# Minibinder variants against the molybdopterin synthase sulfur carrier subunit

The target is the molybdopterin synthase sulfur carrier subunit from Actinomycetes.

Target sequence: MTIDVKLPAALASECGGARHLDVDAPPGATLADVLDQIAAAHPRLGRRLRDEAGKLRRYVNIYIGDDESRRLQGLDTPVDGKDIQILPSIAGG

Starting binder sequence: SSIEEDADFLARIFSLLRKHKGSRLLKEFQKTIADELNEKEMDAELEVLAVIASPDYSREKLLAVARKRGVGGLVRVVRRFVEKHRREVEALAQ

Structure prediction before any mutation:
Amino acid sequence: MTIDVKLPAALASECGGARHLDVDAPPGATLADVLDQIAAAHPRLGRRLRDEAGKLRRYVNIYIGDDESRRLQGLDTPVDGKDIQILPSIAGG
Amino acid sequence: SSIEEDADFLARIFSLLRKHKGSRLLKEFQKTIADELNEKEMDAELEVLAVIASPDYSREKLLAVARKRGVGGLVRVVRRFVEKHRREVEALAQ
């Protein structure tokens, strides 16, 4: 299953200028699994998304389809083949 | 506009959007920021947000960020966004 991950323009430099990443994840993959694949391929981008404890940075929101992941199951949310969009958080939390 | 005016503008808009979590306007703002800011401008946005969201917020801390980072690029993007969505921004500000 291939997941499309869209990035902010400011982060594209961390993955060769690409605004979109294709992530090939196993069936039943979670958001954490997708982010692990990103970090393996692009370690600096991975560090911009999660802290050393593996938590999403406070200033990052990730949408799985139309739903923001923190309102779902967070990193444990199954992605179910939906497009993912990484956006800067404005809400502060 | 002056650094003081730019900082006050950012504080007003960021505070307004933070009060309306889940709104269509907030999501549109996030998309605009993601699409239009370069790395320096995104860093400025994140530092501005960190100050505004802090429990020990002060205007002087925001001014210090604006002087340190230069916020002109961020302000241009946010001003354009506010103009594009004027009616909705005004409605939320009531």

All structures and changes in binding described here come from a computational model assessing predicted interfaces, not from measurement.

## Round 1: A34W

Q: With the starting design as the reference, what happens when binder A34 in helix 2 becomes tryptophan?

A: The modelled interface deteriorates. A34 rests against target P8 and forms a backbone-to-backbone hydrogen bond with target A9, whereas the variant cannot be placed reliably. Such a close approach probably leaves no room for an indole ring.

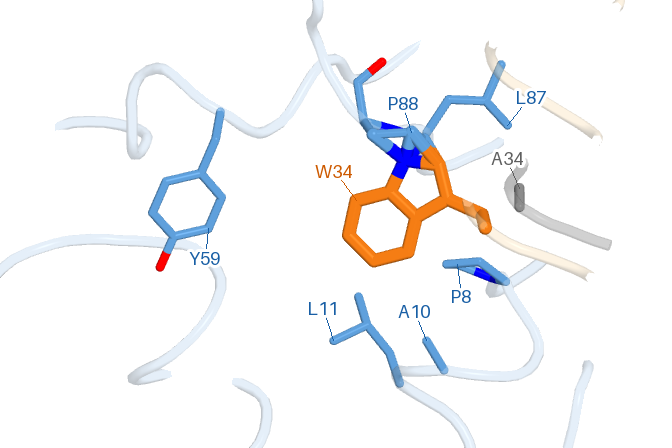
A34W, with the old side chain gray, the new one orange, and target residues including P8, L87 and P88 blue. Throughout, dashed lines are the polar contacts of just the one model drawn; only those that persist from model to model count as bonds in the text.

## Round 2: R18Y+L26V

Q: How does the binder fare with tyrosine at 18 in helix 1 and valine at 26 in helix 2?

A: It comes out about level in the prediction, so the reference stays. V26 keeps the leucine's contact with target I90, while position 18 shifts from target I90 to A91. Binder Q30 gains a hydrogen bond to target N61.

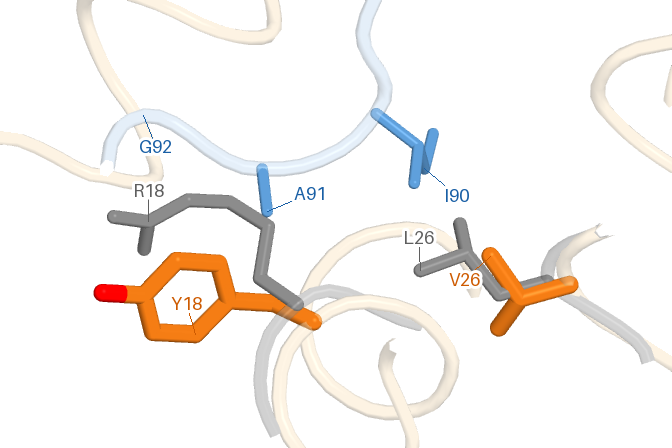
R18Y+L26V beside target I90, A91 and G92.

## Round 3: R18Y

Q: What does R18Y do alone?

A: It comes out behind in the prediction. Arginine lies against target I90, but tyrosine yields no dependable binding geometry. This suggests that L26V compensates in round 2, though the contacts do not show how.

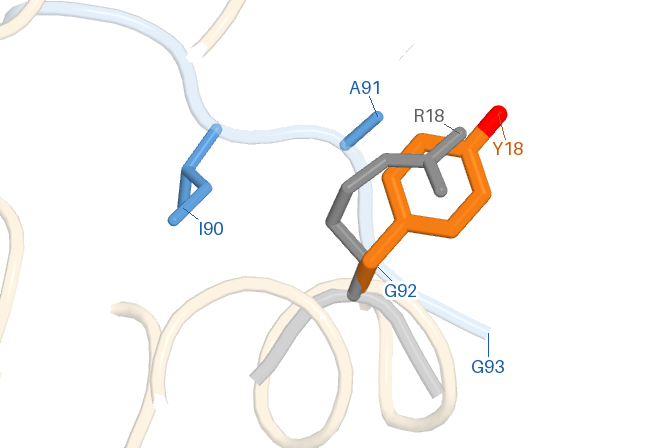
R18Y near target I90 through G93.

## Round 4: F29V

Q: What follows when binder F29 in helix 2 becomes valine?

A: The modelled interface deteriorates. F29 meets target I90, and with valine the binder's placement becomes uncertain. The shorter side chain probably cannot cover that hydrophobic residue.

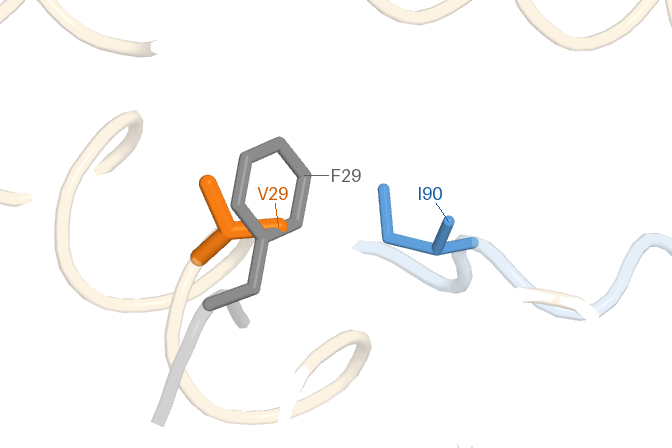
F29V overlaid on the reference pose beside target I90.

## Round 5: R18Y+D43Q

Q: What if R18Y is paired with glutamine at 43 in helix 3?

A: In the prediction, the pair falls behind. The reference has R18 against target I90 and D43 in a salt bridge with target R48; the variant has no convincing docked arrangement. R18Y is already unfavorable alone, so the effect of removing the charge is unclear.

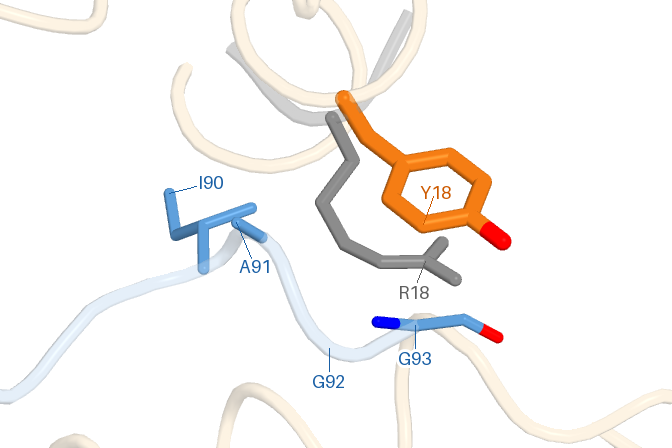
R18Y, from this pair, with target I90 through G93.

## Round 6: L26A+L37R

Q: How do alanine at 26 in helix 2 and arginine at loop position 37 affect the binder?

A: The modelled interface deteriorates, leaving no trustworthy pose. L26 normally contacts target I90, while L37 grazes target A9 and A10. Either lost hydrophobic surface or a new charge near nonpolar residues could be responsible.

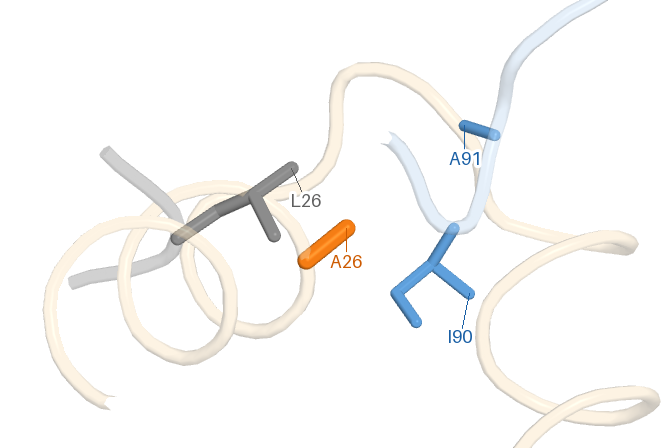
L26A next to target I90 and A91.

## Round 7: D35T

Q: What is the effect of threonine in place of binder D35 in helix 2?

A: This mutation comes out behind in the prediction. D35 forms salt bridges with target K6 and R19. Neutral threonine cannot replace that charge pairing, which may explain why the variant does not dock reliably.

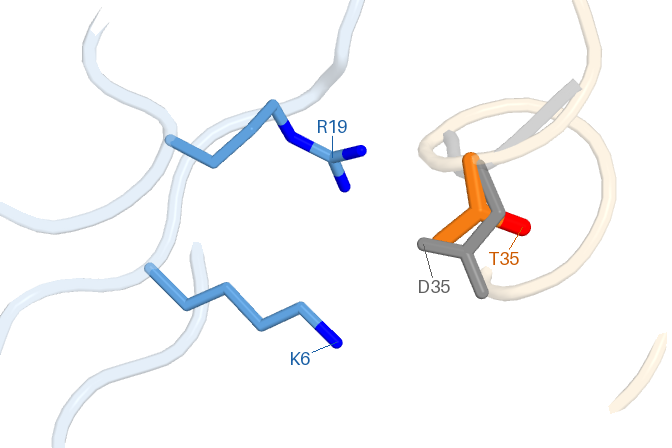
D35T overlaid on the reference pose near target K6 and R19.

## Round 8: N38S+E39D

Q: What comes of shortening binder N38 in the loop and E39 in helix 3?

A: The modelled interface deteriorates, and the pose becomes uncertain. In the reference, N38 brushes target A10, while E39 pairs with target R48 but sits near the like-charged target E14. A shorter acid might upset that balance, although the mutations are not separated.

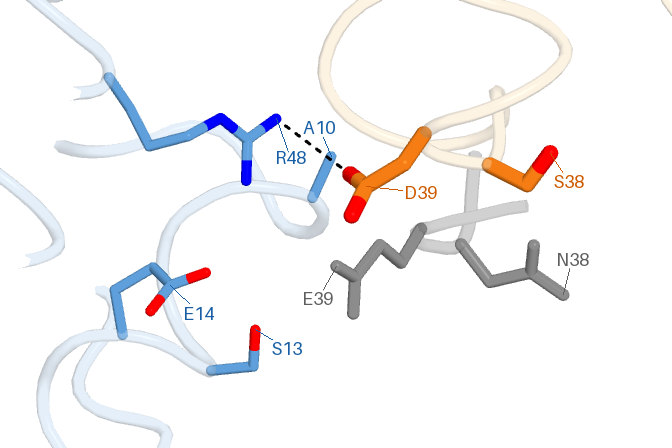
N38S+E39D with target A10, S13, E14 and R48.

## Round 9: K31Y+L49V

Q: Where do tyrosine at 31 in helix 2 and valine at 49 in helix 3 leave the binder?

A: They leave it behind in the prediction. K31 only skims target Q85 and L87, and L49 leans on target I90. The variant has no dependable pose, so contacts cannot say which mutation matters.

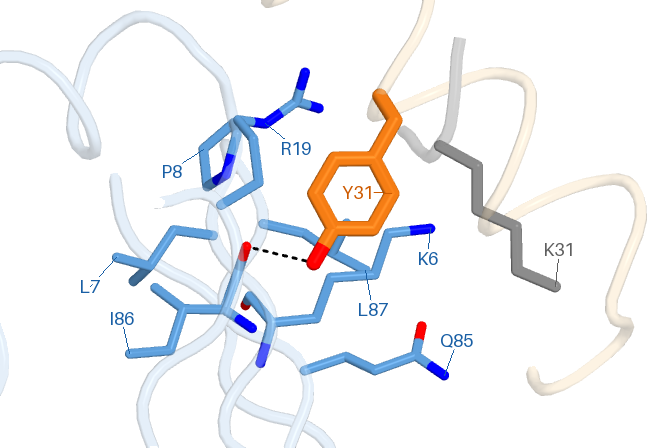
K31Y among target residues including K6, Q85 and L87.

## Round 10: Q30L

Q: What happens when binder Q30 in helix 2 becomes leucine?

A: The modelled interface deteriorates. Q30 lies against target L87 and hydrogen-bonds to target Y63 and the backbone of P88. Leucine's side chain cannot make these bonds, a plausible reason for the variant's uncertain placement in this background.

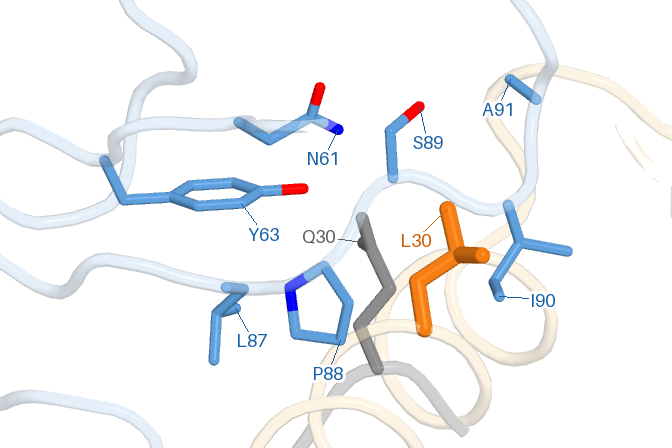
Q30L overlaid on the reference pose near target Y63, L87 and P88.

## Round 11: R18K

Q: How does lysine compare with arginine at binder position 18?

A: The modelled interface is essentially unchanged in quality, and the reference stays. K18 gives up the contact with target I90 and finds no steady replacement. That contact thus seems dispensable, and tyrosine's difficulty may lie in its bulk or lack of charge.

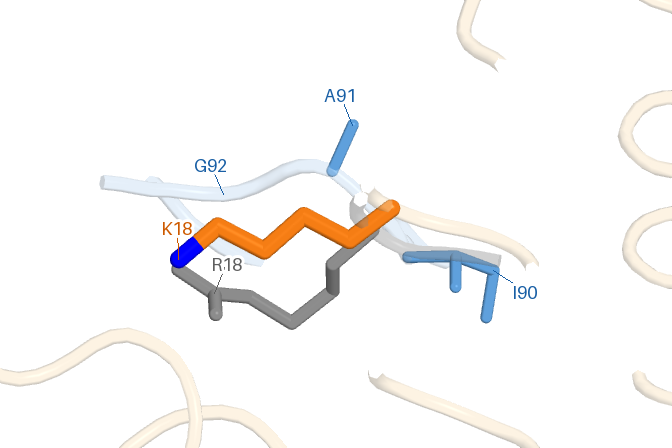
R18K beside target I90, A91 and G92.

## Round 12: A34M

Q: What does flexible methionine do at binder position 34?

A: Like tryptophan, it comes out behind in the prediction. Alanine's close fit at target P8 and A9 gives way to an unreliable pose, again suggesting that space is tight.

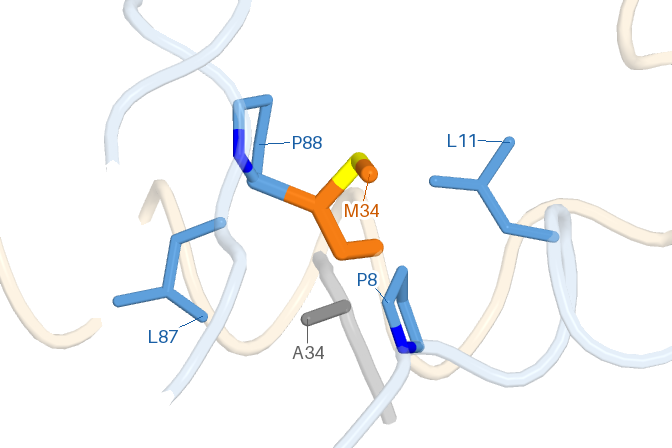
A34M with target P8, L11, L87 and P88.

## Round 13: E45F

Q: What if binder E45 in helix 3 becomes phenylalanine?

A: The modelled interface improves, and this variant becomes the reference. Glutamate hardly reaches target P88, S89 and I90, whereas F45 settles against I90. A hydrophobic ring probably suits this largely nonpolar stretch better than a charge. Binder E39 also leaves target E14 and R48 to contact A10 and hydrogen-bond to S13.

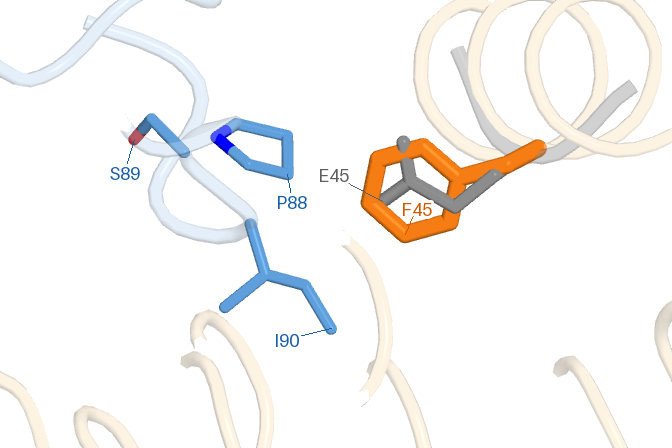
E45F beside target P88, S89 and I90.

## Round 14: K27L+L46H

Q: How does the binder respond to leucine at 27 in helix 2 and histidine at 46 in helix 3?

A: It comes out far ahead in the prediction, and both mutations enter the reference. L27 contacts target Y63, as lysine does, while H46 touches target Y59 more lightly than leucine. A nonpolar partner may suit Y63's ring, but the contacts do not explain so large a gain, and neither mutation is tested alone.

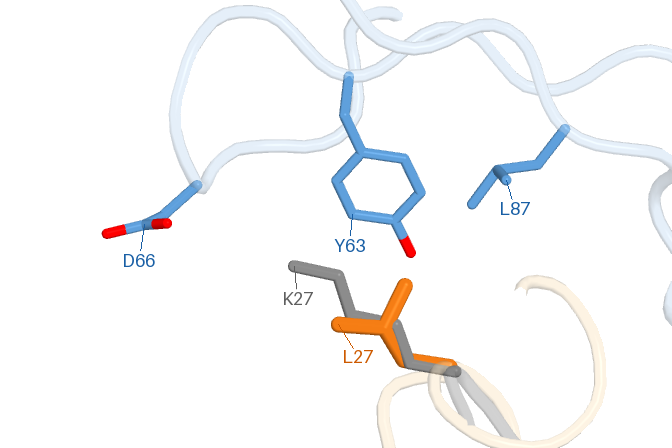
K27L with target Y63, D66 and L87.

## Round 15: K31R+E39D

Q: What do charge-preserving swaps at binder positions 31 and 39 bring?

A: The modelled interface deteriorates sharply. R31 keeps the contact with target L87 and adds a salt bridge to target D66, plus packing and a hydrogen bond with Q85. Binder Q30 also gains a hydrogen bond to target N61. D39, however, loses the hydrogen bond to target S13 and most contact with A10. E39D appears in round 8 too, making it a suspect without isolating it.

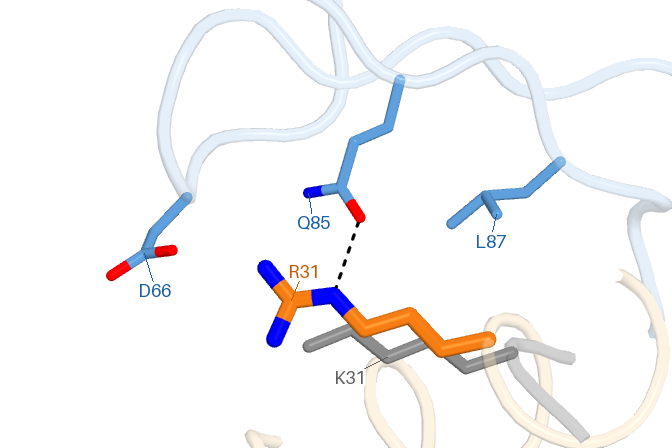
K31R near target D66, Q85 and L87.

## Round 16: Q30L

Q: How does Q30L fare in the current reference?

A: It finishes roughly even in the prediction and is not kept. L30 retains packing with target L87 and P88 but loses glutamine's contacts with S89 and I90, including a hydrogen bond to the I90 backbone. Some packing elsewhere also disappears. Comparison with round 10 suggests that the intervening mutations reduce dependence on Q30.

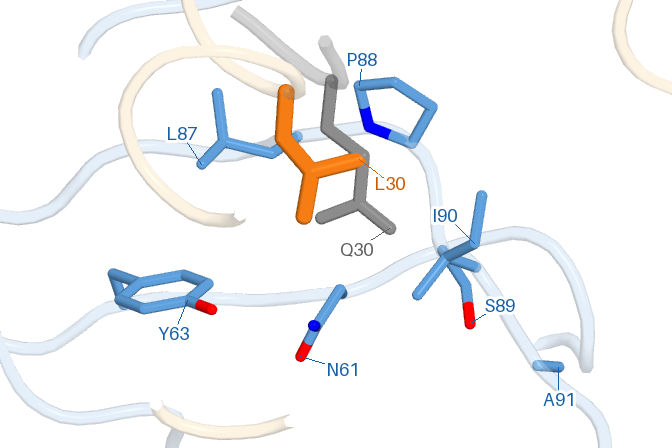
Q30L among target N61, Y63 and L87 through A91.

## Round 17: F45S

Q: What results from serine at binder position 45?

A: The variant comes out far behind in the prediction. F45 covers target I90, while S45 makes no lasting contact, and binder L17 also loses its hold on I90. Although binder Q30 gains hydrogen bonds, they apparently cannot replace this hydrophobic packing.

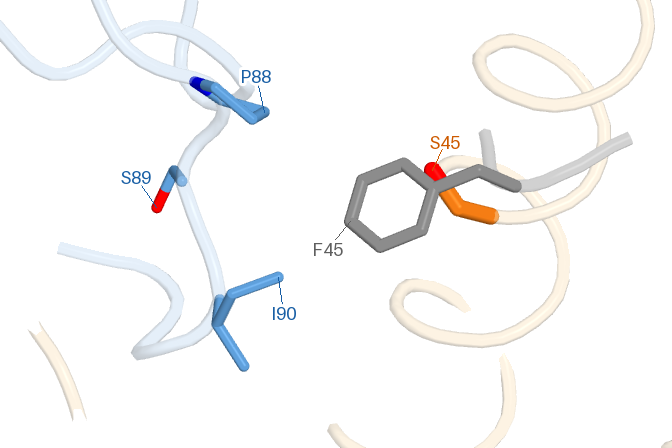
F45S beside target P88, S89 and I90.

## Round 18: L49A

Q: What happens when binder L49 in helix 3 shrinks to alanine?

A: The modelled interface improves, and L49A joins the reference. Leucine touches target Y59 and I90; alanine keeps only I90. Binder Q30 trades packing with target P88 and S89 and its bond to the I90 backbone for hydrogen bonds to N61, Y63 and the P88 backbone. Less bulk may let the target loop settle differently, though the same bonds appear in round 17 and cannot alone explain the gain.

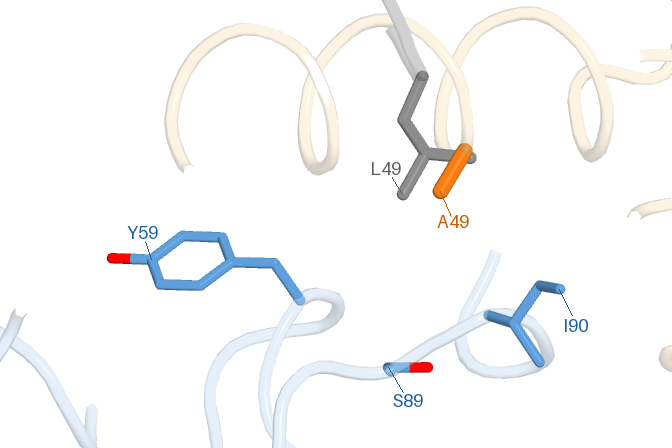
L49A with target Y59, S89 and I90.

## Round 19: N38L+F45M

Q: How do leucine at loop position 38 and methionine at 45 affect the binder?

A: Together they come out behind in the prediction and are not kept. L38 rests on target A9, replacing asparagine's faint contact with A10. M45 keeps target P88 but loses the ring's contact with S89. Methionine may cover this loop less well, although N38L could also contribute.

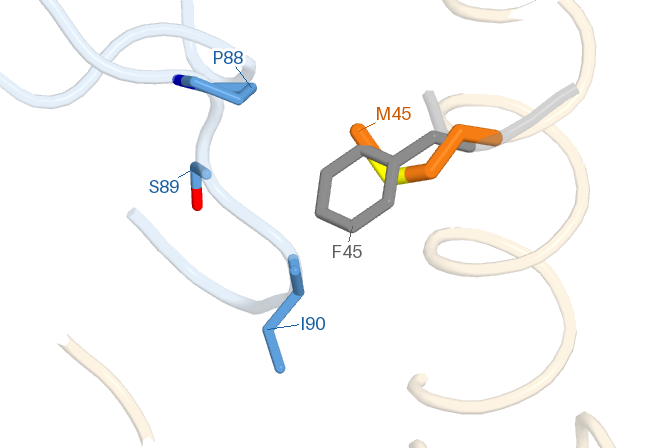
F45M near target P88, S89 and I90.

## K27L+E45F+L46H+L49A

The best design overall is the reference from round 18. It comes out far ahead of the start in the prediction, with a confidently modelled interface.

Its sequence: SSIEEDADFLARIFSLLRKHKGSRLLLEFQKTIADELNEKEMDAFHEVAAVIASPDYSREKLLAVARKRGVGGLVRVVRRFVEKHRREVEALAQ

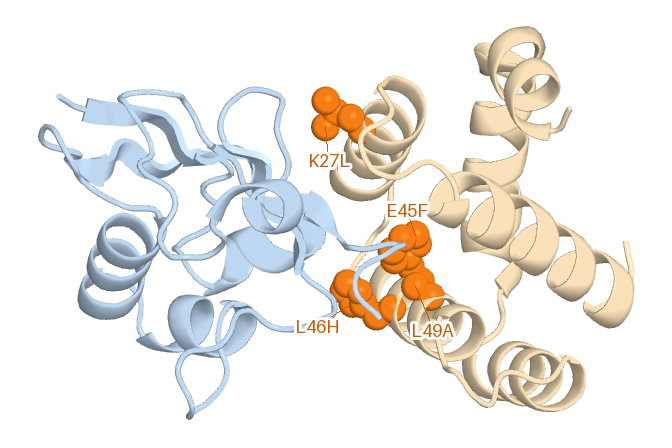
The whole final complex, with the target pale blue, the binder pale orange and side chains that differ from the start as orange spheres.

## What this target wants from a binder

The predictions favor hydrophobic cover for target L87 through I90. Binder F14, L17, R18, L26, F29 and A49 surround target I90, while binder I33, M42, F45 and H46 meet target P88. Position 45 does best with an aromatic ring, yet 49 prefers alanine to leucine. L27 against target Y63 and H46 against target Y59 are favored as a pair.

Along binder helix 2, the predictions also favor a small residue at 34 beside target P8 and A9, and an acid at 35 facing target K6 and R19. Glutamine at 30 supplies hydrogen bonds, though its importance depends on the background.

The predictions argue against bulk at 34, removing the charge at 35, shrinking F29, serine or glutamate at 45, and tyrosine at 18 without L26V. Both combinations containing E39D also fall behind, so even a conservative swap deserves caution.